Fitting a nanobody to a bacterial PhnB-like protein

A protein surface made of helices and their adjoining loops poses an awkward chemical problem. Nonpolar side chains lie beside charged groups, amides and exposed backbone, so a binder must cover the greasy parts without stripping water from polar atoms it cannot pair with. Here the surface belonged to a bacterial PhnB-like domain-containing protein, and the binder was a nanobody. All structures and binding effects below were computed, and none is an experimental finding.

Target sequence: MPKNTICLWFDKDAEAAARFYAATFPDSAVGDVTRAPGDYPDGKQGEVLVVGFTVAGIPCIGLNGGPTFKHNEAFSFQISTEDQEETDRYWNAIVGNGGQESECGWCKDKWGISWQITPRVLMDALAAGGDEAKRAFNVMMTMKKIDVAAIEAARRG

Starting nanobody sequence: QVQLQESGGGLVQAGGSLRLSCAASGHTTNIFTMGWFRQAPGKEREFVGAINLLNGRTSYADSVKDRFTISRDNAKNTVYLEMNNLKPEDTAVYYCAAARRVLLDEDDEEEYDYWGQGTQVTVSS

Modelled complex:
């Protein structure tokens, strides 16, 4: 059993979300499902309460806690990508399955969880520092999904 | 729009092997699952297997598990169905299909948006 596990709050769709992540990202899987042993304010005995899952090697659980809490940008997963094709596929998978675009490579999934789809070239550009990082940062600020070619061009000046 | 074209069908003796191909063209960055279905004469179309284009995982109908393998060629937007140890009951028109969504129920044909024209596989005894 891992020492550290991310718990994500869901209204009632933890299992559907876990299956989506397992089908979307590498090194991802749905684990054990725990059903409610008794009634609680937002659910009944026998309904799915907790779903174990892994997202790109990170152990998580989903909790069907009811409608009280909503996700926001204060927590996000960052998924690195190697090129534009991989970037497009993850972005289009999330946004095209009930998600929503945002800025600077951010998007939300159907359940409101935030994702950063971040090509390696962008991470490298920002890590380089100096004018290269400044140019890459400035062009990134104009984007929703990251345009790898535009980042590459910005790096060269 | 995505267009799918199957190829590789034909006549083969029982116990033999055959490889089907499905080439995808058009807006292929918007498809996330490709599947194979088949329809034998007088029967409903049935699921054969699928591949998730994001993580490469495959799934198969029980009737073909361990005999059929799905793979892909990333460079050519092509998916293959390798069929081994073929039986007369494998005789059918084989269809390639693609979905614009990441599918959770890959065997549900209603979830697939694009379909090829089909290729005939006939397994003689």
């Amino acid at each position: 059993m891992p020492k550290n596990t991310i718990c994500l709050w869901f209204d009632k769709d933890a299992e559907a979300a876990a299956r989506f992540y397992a089908a979307t990202f590498p090194d991802s899987a749905v684990g054990d499902v725990t059903r409610a042993p008794g009634d609680y304010p937002d659910g009944k005995q026998g309904e799915v309460l907790v779903v174990g899952f892994t997202v790109a090697g990170i152990p998580c659980i989903g909790l069907n806690g009811g409608p009280t809490f909503k996700h926001n940008e204060a927590f996000s997963f960052q998924i690195s990508t190697e090129d534009q094709e991989e970037t497009d596929r993850y972005w289009n998978a999330i946004v095209g399955n009930g998600g929503q675009e945002s800025e600077c490579g951010w998007c939300k999934d159907k359940w409101g969880i935030s994702w950063q789809i971040t090509p390696r070239v962008l991470m490298d550009a920002l890590a380089a520092g100096g004018d290269e990082a400044k140019r890459a940062f400035n062009v990134m600020m104009t984007m929703k999904k990251i345009d790898v070619a535009a980042i590459e061009a910005a790096r060269r000046g | 729009q995505v267009q799918l074209q199957e190829s590789g069908g034909g006549l083969v003796q029982a116990g033999g092997s055959l490889r089907l191909s499905c080439a995808a063209s058009g807006h292929t960055t918007n498809i996330f699952t490709m599947g194979w279905f088949r329809q034998a004469p007088g029967k409903e179309r049935e699921f054969v297997g699928a591949i998730n284009l994001l993580n490469g995982r495959t799934s198969y109908a029980d009737s073909v598990k361990d005999r059929f393998t799905i793979s892909r060629d990333n460079a050519k937007n092509t998916v293959y169905l390798e069929m081994n140890n073929l039986k007369p009951e494998d005789t059918a028109v084989y269809y390639c299909a693609a979905a614009r969504r990441v599918l959770l129920d890959e065997d549900d044909e209603e979830e697939y948006d694009y379909w090829g024209q089909g290729t005939q596989v006939t397994v003689s005894s």

Residues are numbered sequentially along each chain rather than by an antibody scheme, and CDR1, CDR2 and CDR3 are the nanobody's binding loops. Every change was made in the nanobody. Each mutant was built on and compared with the reference, meaning the best design up to that point. The first reference was the starting sequence, which could not be placed on the target with confidence.

L54->Y, in CDR2, was predicted to reduce binding. It exchanged a branched aliphatic side chain for a larger aromatic ring with a hydroxyl. Neither version had a reliable pose, so no contact could account for the loss, and L54 stayed.

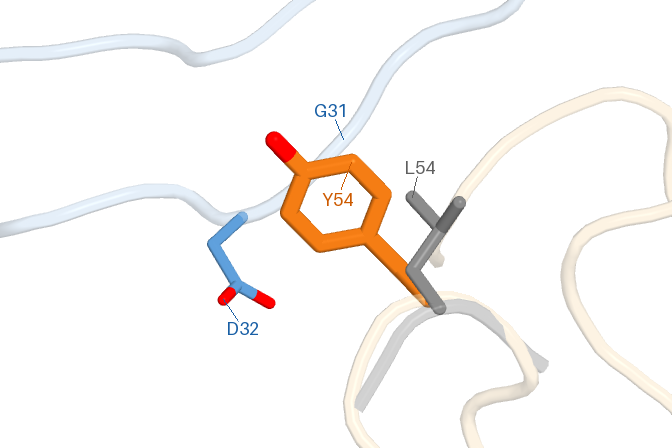
L54->Y near target G31 and D32, with the old binder laid onto the new pose, the old side chain in gray, the new one in orange and target residues in blue. The close-ups each come from a single predicted structure, whose polar contacts are dashed; the description keeps to bonds found in a majority of the models.

The predicted consequence of F32->W/L104->N was weakened binding. This mutant enlarged an aromatic ring in CDR1 and put a polar amide in place of a CDR3 leucine. Its placement was still uncertain, and the effects of the two changes could not be separated. Both were dropped.

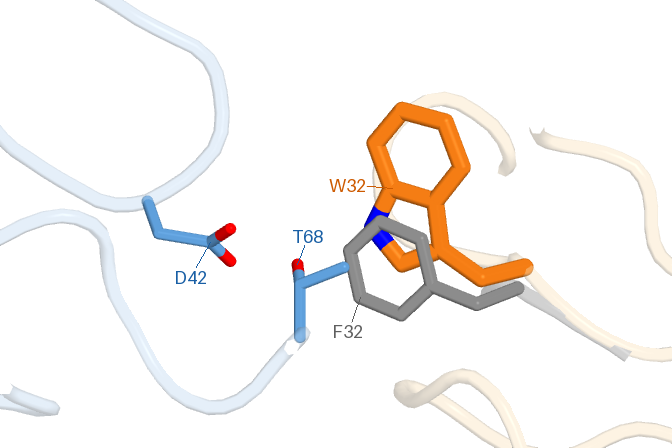
F32->W near target D42 and T68, with the old binder laid onto the new pose.

For R101->V, in CDR3, the computed outcome was a loss of engagement with the target. A long, positively charged side chain became short and nonpolar, but without a trustworthy complex there was no telling whether charge, reach or loop shape mattered. R101 was retained.

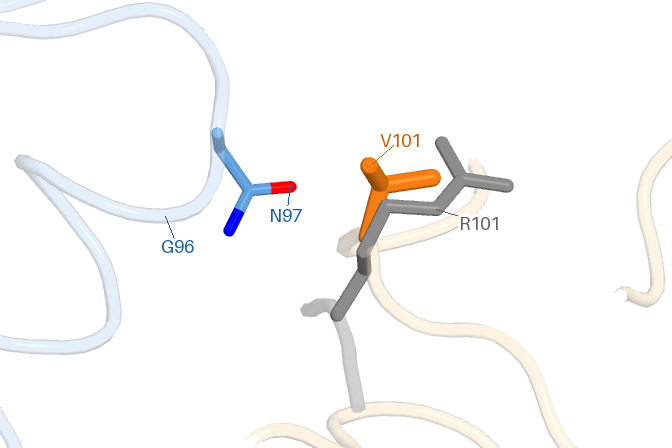
R101->V with target G96 and N97.

When L104->D was introduced, the modelled complex was weaker. The change added a carboxylate to an already acidic CDR3, and the pose remained unresolved. Both mutants with a polar residue here had now lost ground, hinting at a preference for nonpolar character, and the leucine remained.

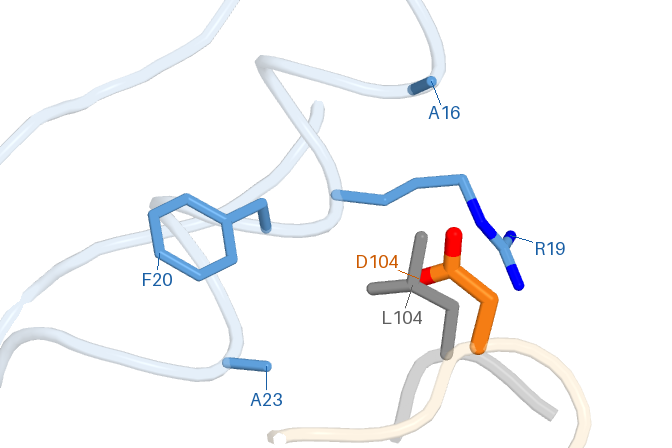
L104->D with target A16, R19, F20 and A23.

F32->Y was judged to weaken predicted binding. Only a hydroxyl was added to the CDR1 ring. Such a group can be costly if buried without a partner, but no dependable pose was available to test that idea. The starting design was still the reference.

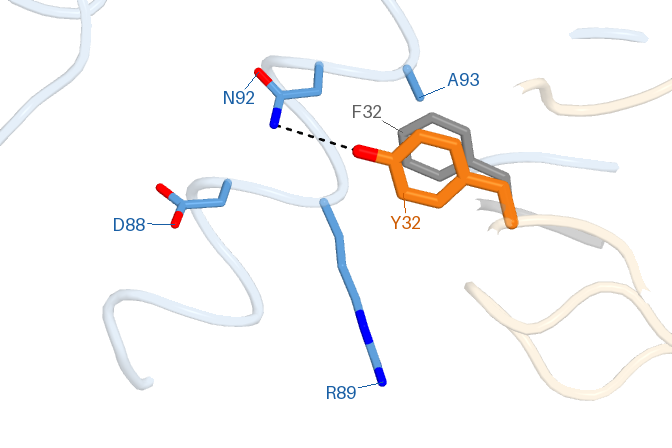
F32->Y with target D88, R89, N92 and A93.

With L103->Y, in CDR3, binding was expected to increase greatly. Where the leucine version had no settled position, this mutant docked with Y103 against target R19. An aromatic ring can lie along an arginine's aliphatic stem or its flat charged end, which may have helped to locate the loop. The mutant became the reference.

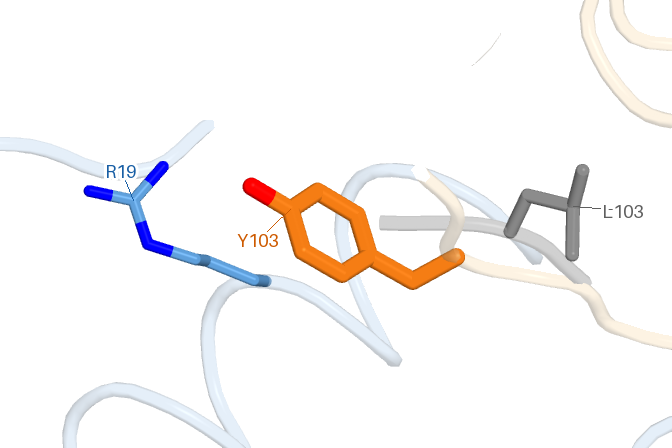
L103->Y with target R19.

M34->V/E111->D was predicted to improve binding. Neither position, one in CDR1 and the other in CDR3, touched the target consistently before or after, yet contacts shifted elsewhere. The backbone of nanobody I31 gained a hydrogen bond to target R89, while nanobody L53 and L54 settled against target R89 and A93, respectively. Target R89 meanwhile lost its packing with nanobody T29 and its hydrogen bond with nanobody N77.

The shorter side chains may have adjusted how the loops sat, bringing the CDR2 leucines onto helical surface that offered them nonpolar atoms. Neither change could be credited alone, and both were carried forward.

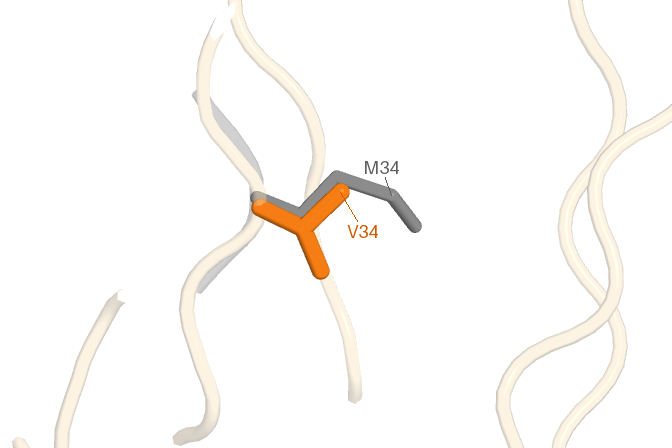
M34->V, with no target residue close enough to be drawn.

The modelled consequence of R100->K/V102->T, both in CDR3, was greatly weakened binding. Nanobody position 100 only grazed target N97, whether arginine or lysine. Nanobody V102, however, had nestled among target F20, A23, T24, A93 and N97, and the threonine kept only F20 and A93. Nanobody F32 and L53 also left target R89, and nanobody L54 left target A93, while the earlier contacts of nanobody T29 and N77 with that arginine returned.

Threonine is nearly the shape of valine but has a hydroxyl in place of one methyl, a poor trade on a largely nonpolar patch. That made V102->T the likelier cause, although the lysine could not be excluded. Neither change was kept.

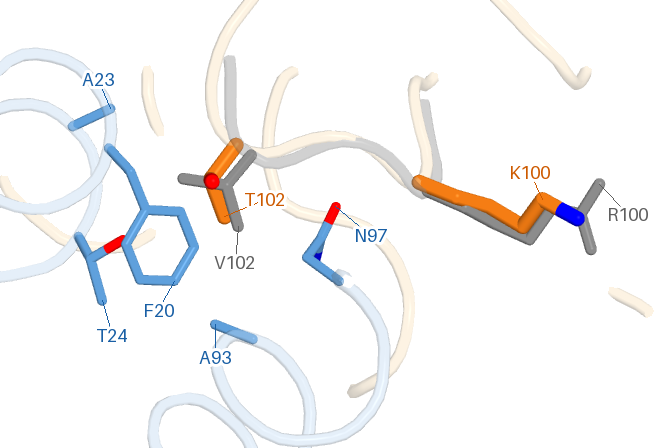
V102->T and R100->K with target F20, A23, T24, A93 and N97.

For T29->V, in CDR1, the predicted outcome was a large loss. Nanobody T29 had packed against target D88 and hydrogen-bonded to target N92 through both backbone and side chain. With valine, the complex no longer had a reliable pose. This was the reverse of the exchange at position 102, in polar surroundings, and it suggested that the hydroxyl helped anchor CDR1. The threonine stayed.

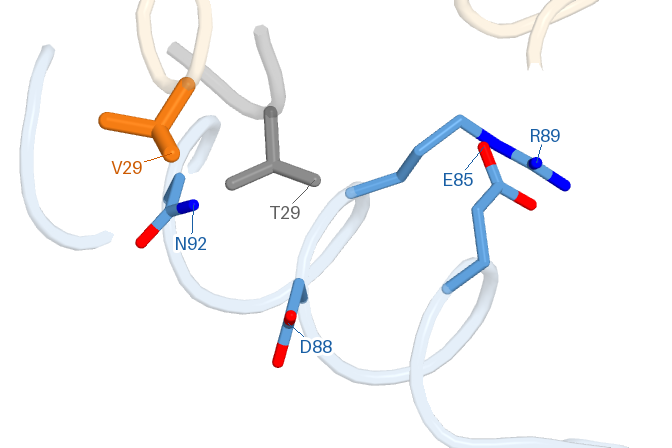
T29->V with target E85, D88, R89 and N92.

When N55->F/R57->S was introduced in CDR2, the modelled complex was far weaker. Nanobody N55 had hydrogen-bonded to the backbone of target A22, and nanobody R57 to the backbones of target A22 and S28. The mutant could not be docked with confidence. Phenylalanine has no side-chain donor and serine has little reach, so these bonds were probably forfeited, though each change's share was unknown. The reference stood.

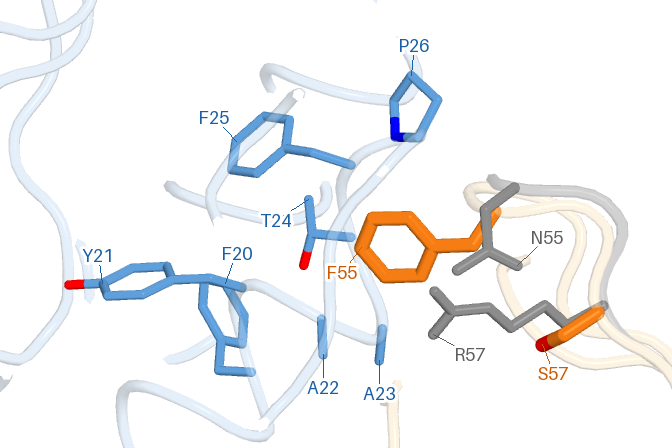
N55->F/R57->S beside target F20 through P26, with the mutant laid onto the earlier design's pose.

Y103->P was judged to strengthen predicted binding by a large margin. The tyrosine had rested on target R19, whereas the proline met both R19 and F20. Nanobody T29 gained packing against target E85 and R89, and the backbone of nanobody R100 formed a hydrogen bond to target N97. Nanobody V102 gave up its contacts with target T24 and A93.

Proline offers a compact nonpolar ring and restricts the backbone, so it may have held CDR3 in a shape that fitted this helix. Evidently the position did not need an aromatic group, and since leucine had done poorly, nonpolar character alone seemed insufficient. This mutant became the reference.

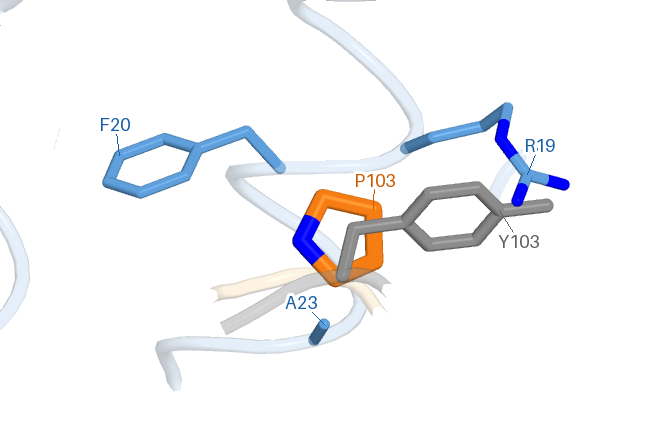
Y103->P with target R19, F20 and A23.

With D108->N, binding was expected to stay level with the reference. This CDR3 position made no lasting target contact as either acid or amide, consistent with its charge mattering little. The change was not adopted.

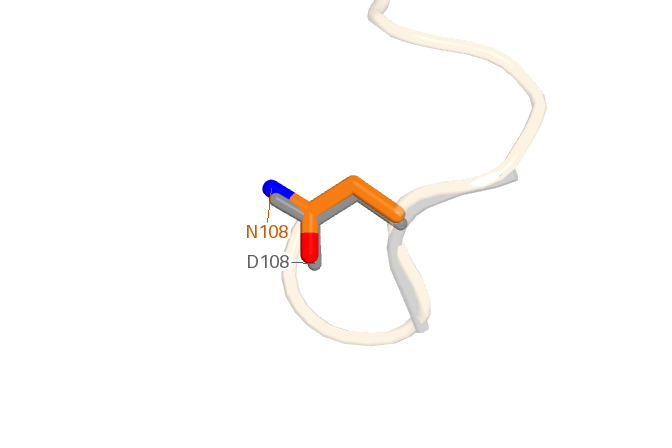
D108->N, with no target residue near enough to be shown.

T33->A/D108->N was predicted to reduce binding sharply. Neither position held a steady contact in either design, but nanobody T29 lost its packing against target E85. Because D108->N alone had been neutral, suspicion fell on T33->A in CDR1, or on the combination. Both changes were discarded.

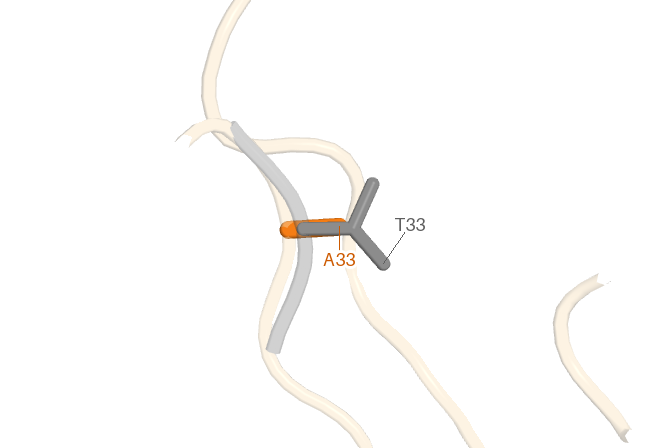
T33->A, with no target residue within drawing range.

The computed consequence of L104->I was essentially preserved binding. Neither isomer engaged the target steadily. Nanobody T29 lost contact with target R89, and the backbone bond from nanobody R100 to target N97 disappeared, so those contacts appeared dispensable here. The result fitted the earlier hint that position 104 preferred a nonpolar residue, though the contacts did not show why. L104 was kept.

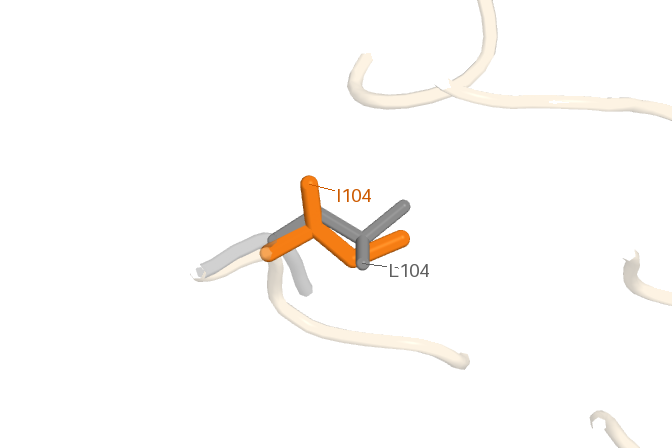
L104->I, with no target residue close enough to be drawn.

For T33->A alone, the predicted outcome was a loss, though a smaller one than with D108->N alongside. Position 33 again had no steady contact, yet nanobody T29 lost target E85 and nanobody R100 lost its backbone bond to target N97. The E85 contact had vanished in both mutants with this alanine, suggesting that T33 supported the shape of CDR1 indirectly. It was retained.

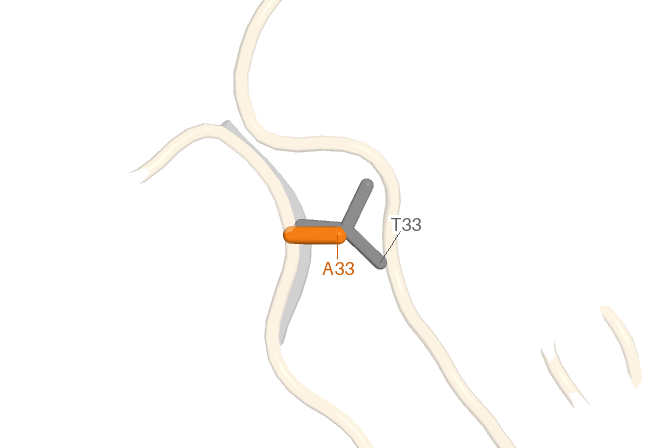
T33->A as a single change, with no target residue near enough to be shown.

When T28->I was introduced in CDR1, the modelled complex was weaker. Both residues hydrogen-bonded to target R89 through their backbone, so the contacts did not explain the decline. A larger nonpolar group may simply have been less suited to this spot. The reference was unchanged.

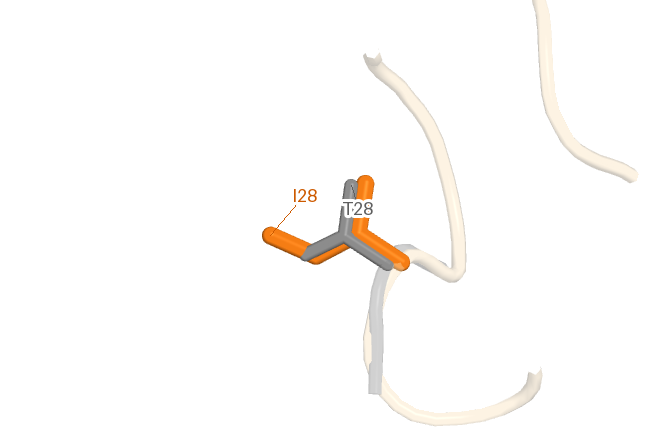
T28->I, with no target residue within drawing range.

The best design overall was therefore the Y103->P mutant, which differed from the start by M34->V/L103->P/E111->D. It had a confidently modelled interface and was predicted to bind far better than the starting nanobody.

Final nanobody sequence: QVQLQESGGGLVQAGGSLRLSCAASGHTTNIFTVGWFRQAPGKEREFVGAINLLNGRTSYADSVKDRFTISRDNAKNTVYLEMNNLKPEDTAVYYCAAARRVPLDEDDEEDYDYWGQGTQVTVSS

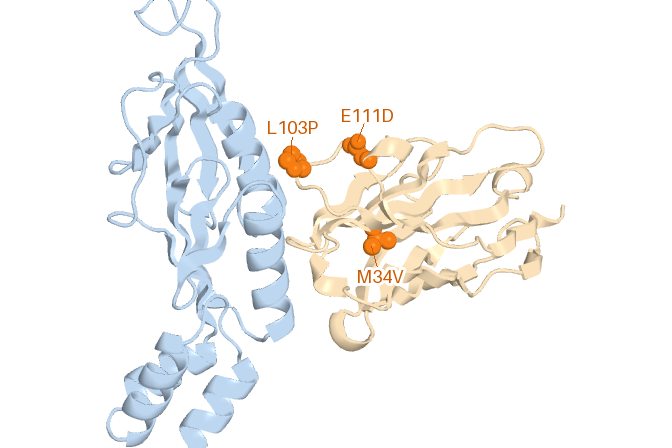
The whole final complex, with the target in pale blue, the nanobody in pale orange and the side chains that differ from the start as orange spheres.

Around target R89 and N92, the predictions favored a mixture of hydrogen bonding and packing. Target N92 paired with the small polar side chains of nanobody T29 and N30, while target R89 bonded to the backbone of nanobody T28 and I31. Nanobody F32 covered target R89, N92 and A93, nanobody L53 lay against target R89, and nanobody L54 reached target T24, R89, Y90 and A93. Along the exposed backbone of target A22, A23 and S28, the model favored side-chain donors with adequate reach, supplied by nanobody N52, N55 and R57.

Over target R19, F20 and A23, the predictions favored compact nonpolar residues, namely valine at nanobody position 102 and proline at 103, with the nearby CDR3 backbone bonding to target N97. Away from direct contact, they favored keeping nanobody T33, the V34 and D111 pair, and an aliphatic residue at 104. They argued against removing the hydroxyl at nanobody position 29, replacing the donors at 55 and 57 together, or placing isoleucine at 28. More tentatively, they also disfavored a polar group at 102, valine at 101, and bulkier aromatic side chains at 32 or 54.